Reshaping a minibinder for an M15 family metallopeptidase

The surface covered by the binder combines exposed aromatic and aliphatic side chains with loops rich in charged and polar residues. It belongs to an M15 family metallopeptidase from Cytophagales, and the sequence here may be one domain of that protein. The binder has 75 residues and three helices. All structures and outcomes below are model predictions, and none has been tested in an experiment.

Target sequence: MNIQDIFLDPVQAPAAPVLLSNRDIRRAHKRLQLAWEHLLRVWAQRHPDDPVPFLSQVYRSAIEQRAYYAQGRESLSVINELRDKAGLAPIDAEEAWRKVTNSPPGRSKHERTPSEAIDVAFVKKGTKRDLDWTPRLFLQVAKILREFDPKITWGADWNRNWNTKDERFIDSPHFEI

Starting binder: RRRRRFMSDADEAEFLARQERFVARFQAAAARLERLRASGASPETIASARRRLSRVSSYFGGSMGRDISALLRRL

Each variant is made from the best design so far and compared with it. Edits always refer to the binder.

What happens when leucine 16, in the first helix, goes to phenylalanine? Prediction: the edit is computed to be unfavorable. Leucine rests against the target's Pro135, Arg136 and Leu139, while the phenylalanine variant cannot be placed on the target with confidence. The ring may be too bulky here, though there is no reliable structure to show it. Leucine stays.

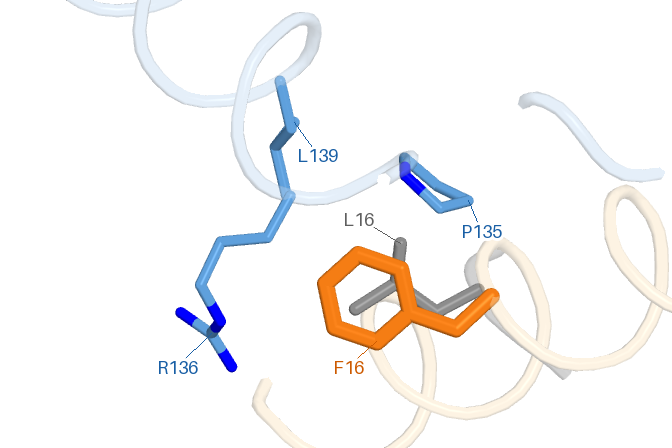
Leucine 16 to phenylalanine near Pro135, Arg136 and Leu139, with the old side chain in gray, the new one in orange and the target's residues in blue. Here and below, any dashes link polar atoms that lie close in one sampled model; the text goes by what most predictions agree on, which may be fewer bonds.

How does the first helix take phenylalanine 15 to tyrosine together with glutamine 19 to methionine? Prediction: this variant is expected to be a stronger binder. Tyrosine keeps the old ring's contacts with the target's Leu139, Trp154 and Ala156, reaches Pro135 and Thr164, and hydrogen bonds to Ser172. Methionine retains glutamine's contact with target Pro135 and extends to Ile170. A hydroxyl with a partner and a greasier neighbor both plausibly suit this largely nonpolar patch, but their shares cannot be separated. Both edits are carried forward.

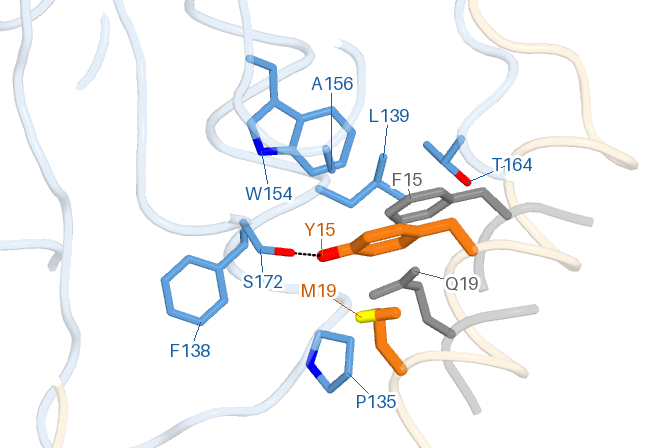
Phenylalanine 15 to tyrosine and glutamine 19 to methionine, with target residues including Pro135, Leu139, Trp154 and Ser172.

What about glutamate 20 to isoleucine in the first helix, plus arginine 51 to leucine in the second? Prediction: the pair is computed to be unfavorable. Isoleucine touches target Pro135 just as glutamate does, and leucine trades a glancing contact with target Glu94 for packing against Trp97. These contacts do not explain the loss, and neither edit is kept.

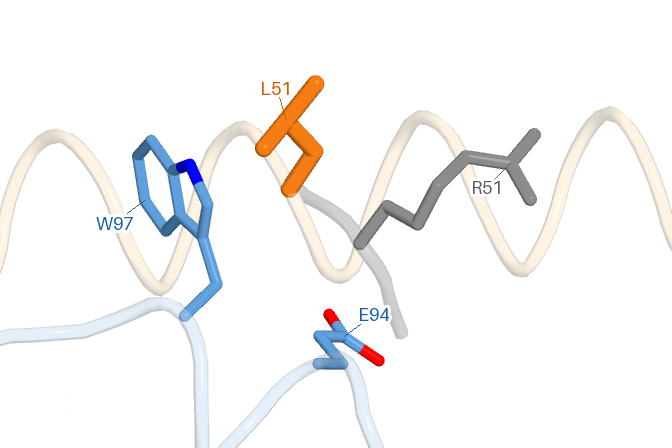
Arginine 51 to leucine beside the target's Glu94 and Trp97.

What follows from changing tyrosine 15 to valine? Prediction: a weaker binder is expected. Valine still meets the target's Leu139, Trp154 and Thr164 and picks up Trp162, but it loses Pro135, Ala156 and the hydrogen bond to Ser172. The binder also moves, and its Met19 leaves target Ile170. A short branched side chain apparently cannot span the patch as the ring does, so tyrosine remains.

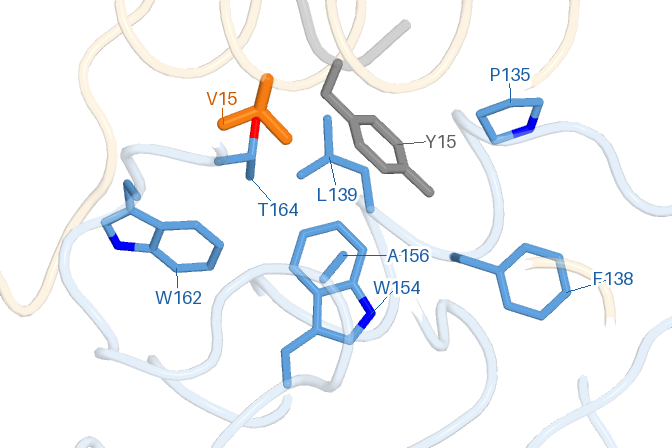
Tyrosine 15 to valine among target residues including Leu139, Trp154, Trp162 and Thr164.

How does a variant fare with glutamate 20 to leucine, serine 54 to asparagine, serine 58 to methionine and aspartate 67 to glutamate? Prediction: the combination is computed to be unfavorable. Leu20 gives up the contact with target Pro135. In the second helix, where the serines only graze the target, Asn54 meets Trp97 and bonds to the backbone of Lys99, which Met58 also touches. In the third helix, Glu67 bonds to target Ser56 and touches Trp133, where aspartate has no lasting partner. The added contacts leave the result unexplained, and the set is dropped.

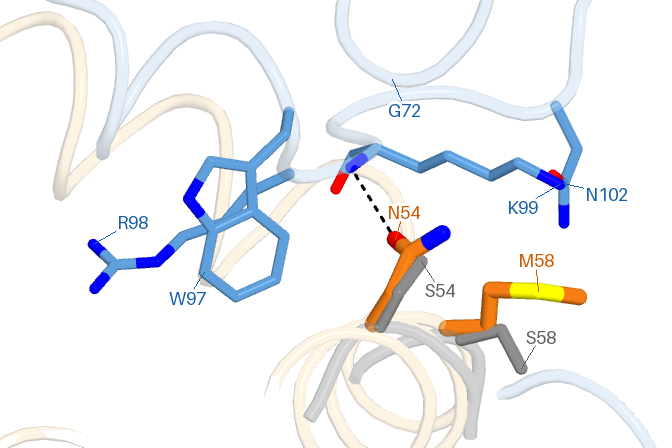
Serine 54 to asparagine and serine 58 to methionine near target Trp97, Arg98 and Lys99, with the old binder overlaid on the new pose.

What comes of arginine 5 to lysine, in the opening loop, with aspartate 67 to valine? Prediction: binding is expected to be about the same. Position 5 loses a backbone hydrogen bond to target Trp162, while valine brings the previously idle position 67 against target Phe7 and Trp133. The binder resettles, and gains and losses may cancel. The best design so far is unchanged.

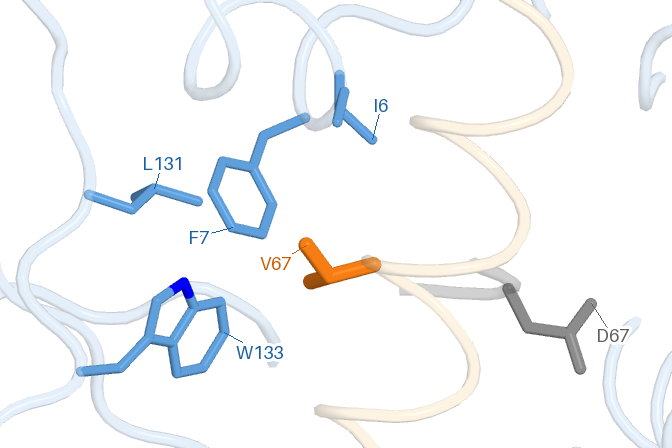
Aspartate 67 to valine near target Phe7 and Trp133, with the old binder overlaid on the new pose.

And aspartate 67 to glutamine, by itself? Prediction: this variant is expected to be a much stronger binder. Where aspartate makes no stable contact, glutamine lies against the target's Phe7 and Trp133 and hydrogen bonds to the backbone of Val120. As the binder repositions, its Phe26 meets target Trp133, and its Ser63 and Met64 form backbone hydrogen bonds to target Asp171.

The site seems to suit a neutral side chain that can both pack and donate a hydrogen bond. Valine offers only packing and glutamate keeps the negative charge, although both appear alongside other edits. Glutamine is carried forward.

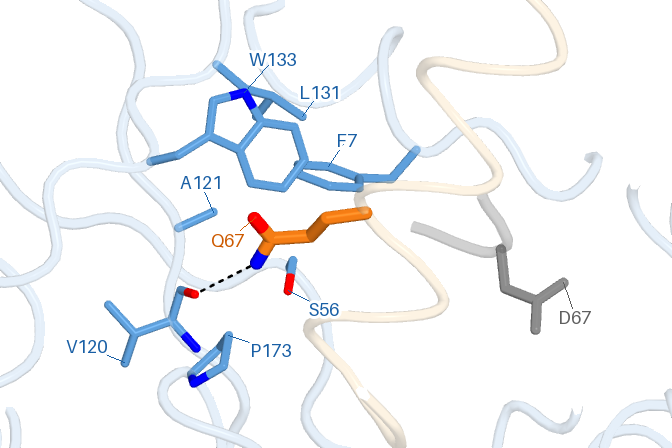
Aspartate 67 to glutamine near target Phe7, Val120 and Trp133, with the old binder overlaid on the new pose.

What is the effect of arginine 3 to glutamine, in the opening loop, with arginine 66 to asparagine, in the third helix? Prediction: the pair is computed to be roughly neutral. Arg3 sits by the target's Arg160, and Arg66 by its Arg60, so the edits remove like-charge pairings. But Arg66 also hydrogen bonds to target Gln57 and Tyr68 and leans on Val100, whereas asparagine only brushes the surface. Less repulsion may offset the lost contacts. Both arginines stay.

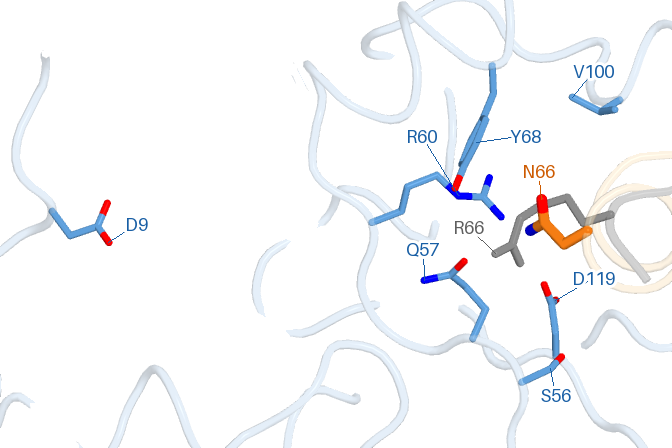
Arginine 66 to asparagine, with target residues including Gln57, Arg60, Tyr68 and Val100.

What if serine 58 goes to glutamate and serine 63 to glutamine? Prediction: the variant is expected to bind more weakly. Position 58 loses touch with target Arg98. At the start of the third helix, Gln63 keeps the contact with target Pro173 and the backbone bond to Asp171, but loses serine's hydrogen bond to Asp119. Neighboring Met64 loses its own bond to Asp171. A small hydroxyl may fit position 63 better, though neither edit is isolated. The serines are retained.

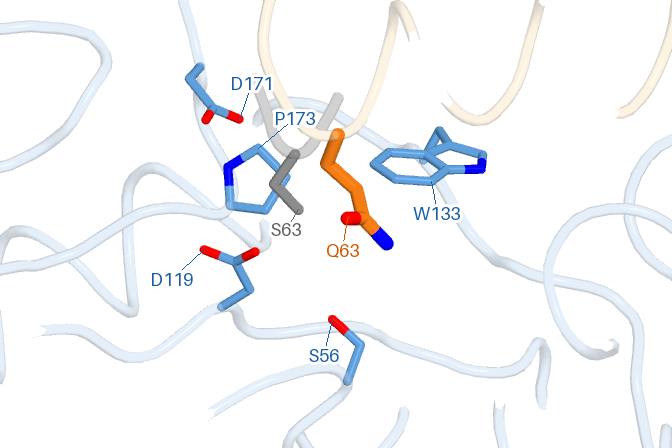
Serine 63 to glutamine near the target's Asp119, Asp171 and Pro173.

Where do phenylalanine 6 to alanine, aspartate 11 to glycine, glutamine 27 to arginine and arginine 55 to lysine lead? Prediction: together they are computed to be unfavorable. Positions 6, 11 and 27 have at most faint contact with the target before and after, and Lys55 meets target Trp97 as arginine does. Elsewhere, the binder's Gln67 slips off target Trp133. Glycine might also loosen the first helix, but the cause is unclear. None is kept.

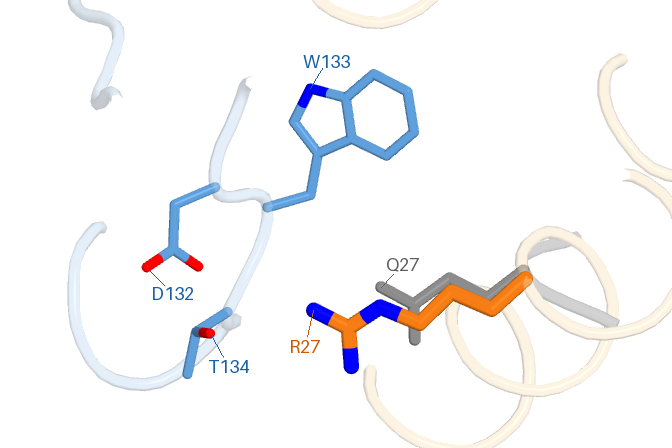
Glutamine 27 to arginine beside the target's Asp132, Trp133 and Thr134.

How does arginine 50 to tyrosine, in the second helix, play out? Prediction: a weaker binder is expected. Both side chains touch target Glu94, but only arginine forms a salt bridge with Asp92. The bond from binder Ser63 to target Asp119 also disappears. This acidic stretch probably prefers a positive charge to a neutral ring, and arginine stays.

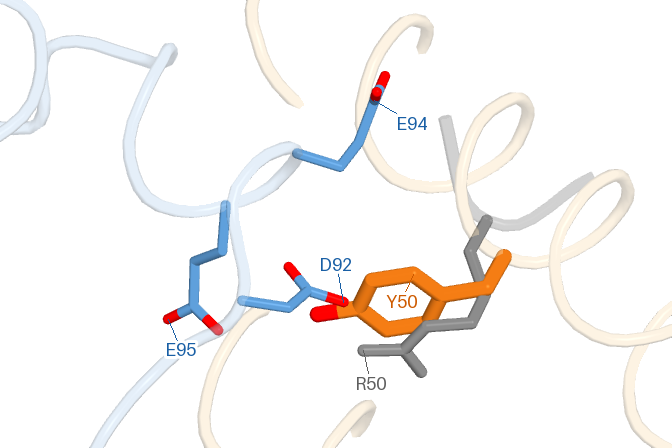
Arginine 50 to tyrosine near the target's Asp92, Glu94 and Glu95.

What about phenylalanine 6 to methionine, aspartate 11 to leucine, isoleucine 68 to tyrosine and serine 69 to glutamine? Prediction: this set is computed to be unfavorable. Position 6 still just skims target Trp162, and Leu11 finds Asn163. In the third helix, position 68 leaves target Trp133 for Arg98, while position 69 keeps Glu95 but loses its hydrogen bond to Arg98. The binder's Gly65 loses its backbone bond to that arginine too. These losses may outweigh the new packing, and the variant is set aside.

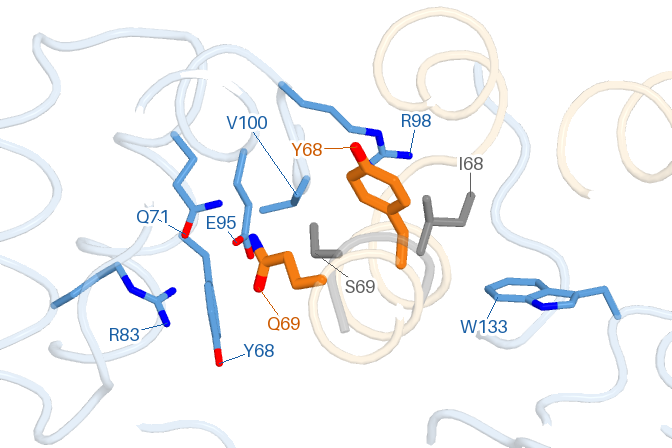
Isoleucine 68 to tyrosine and serine 69 to glutamine, with target residues including Glu95, Arg98 and Trp133.

What does serine 58 to lysine do alone? Prediction: little change in binding is expected. Serine touches target Arg98, while lysine finds no regular partner. The binder's Ser54 takes up contact with Arg98, and other contacts reshuffle around target Trp133. The contact at position 58 thus seems dispensable, but with no gain the serine remains.

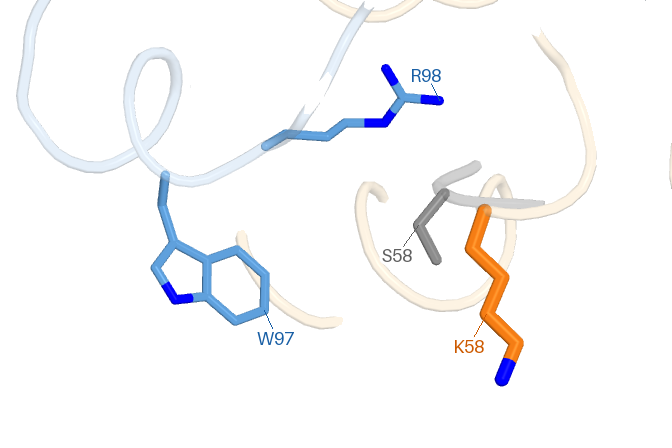
Serine 58 to lysine near the target's Trp97 and Arg98.

How do arginine 5 to glutamate, glycine 61 to proline, isoleucine 68 to methionine and leucine 71 to tyrosine work together? Prediction: the combination is computed to be favorable. Position 5 stays marginal. In the loop before the third helix, Pro61 exchanges glycine's backbone hydrogen bond with target Ile170 for packing against Phe169. Met68 keeps isoleucine's contact with target Trp133, and Tyr71 settles against that tryptophan, which leucine hardly reaches. The binder's Met64 also gains target Phe138. A stiffer loop and fuller cover of aromatic residues could both help, but no edit can be credited alone. All four are carried forward.

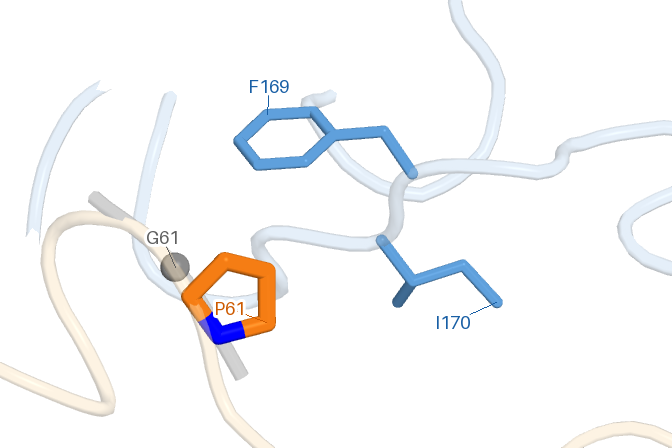
Glycine 61 to proline beside the target's Phe169 and Ile170.

What results from serine 54 to phenylalanine? Prediction: the edit is computed to be about neutral. Serine hydrogen bonds to target Trp97 and the backbone of Glu94, while phenylalanine lies against Glu94 and Glu95. The extra packing may simply make up for the lost bonds. Serine stays.

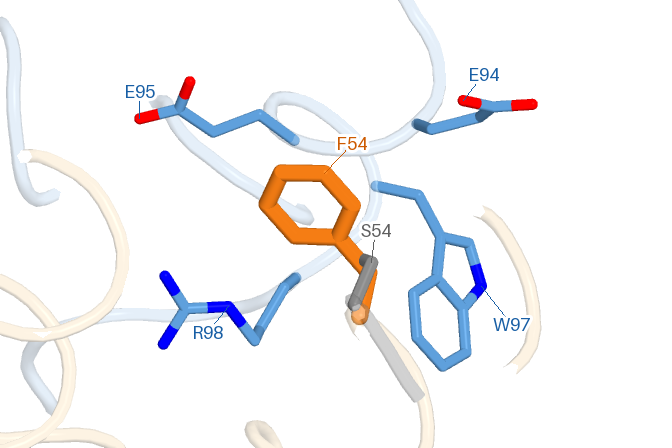
Serine 54 to phenylalanine near the target's Glu94, Glu95, Trp97 and Arg98.

The best design overall carries Glu5, Tyr15, Met19, Pro61, Gln67, Met68 and Tyr71. It is expected to be a far stronger binder than the starting design, and its interface is predicted with confidence.

Final binder: RRRREFMSDADEAEYLARMERFVARFQAAAARLERLRASGASPETIASARRRLSRVSSYFPGSMGRQMSAYLRRL

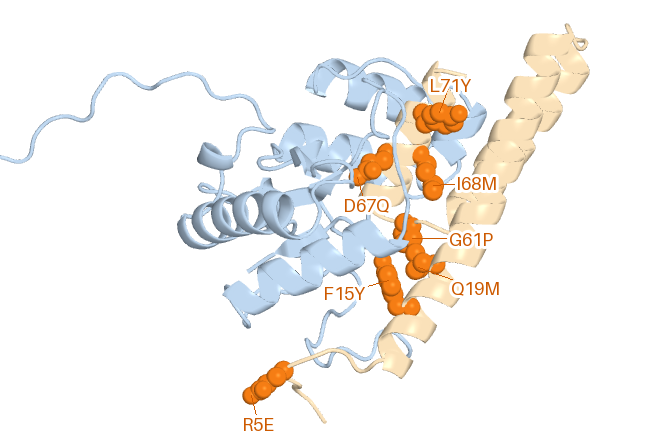
The final complex, with the target in pale blue, the binder in pale orange and the side chains that differ from the start as orange spheres.

So what does this target want? On the patch around its Pro135, Leu139 and Trp154, the predictions favor a binder with tyrosine at 15, bonded to Ser172, and leucine at 16, with methionine at 19 as part of a successful pair. They disfavor shrinking 15 to valine or enlarging 16 to phenylalanine.

The clearest predicted gain comes from glutamine in place of aspartate at binder position 67, where a neutral amide reaches the backbone of target Val120. Nearby, the favored design covers target Trp133 with Phe26, Met64, Met68 and Tyr71, and sets Pro61 against target Phe169, though these positions are never edited singly.

Among the polar contacts, the predictions favor arginine at binder position 50, facing target Asp92. More tentatively, they favor serines at 63 and 69 for bonds to target Asp119 and Arg98. Positions 54 and 58 each tolerate a larger residue without computed benefit, a reminder that extra bulk alone does not make a better design here.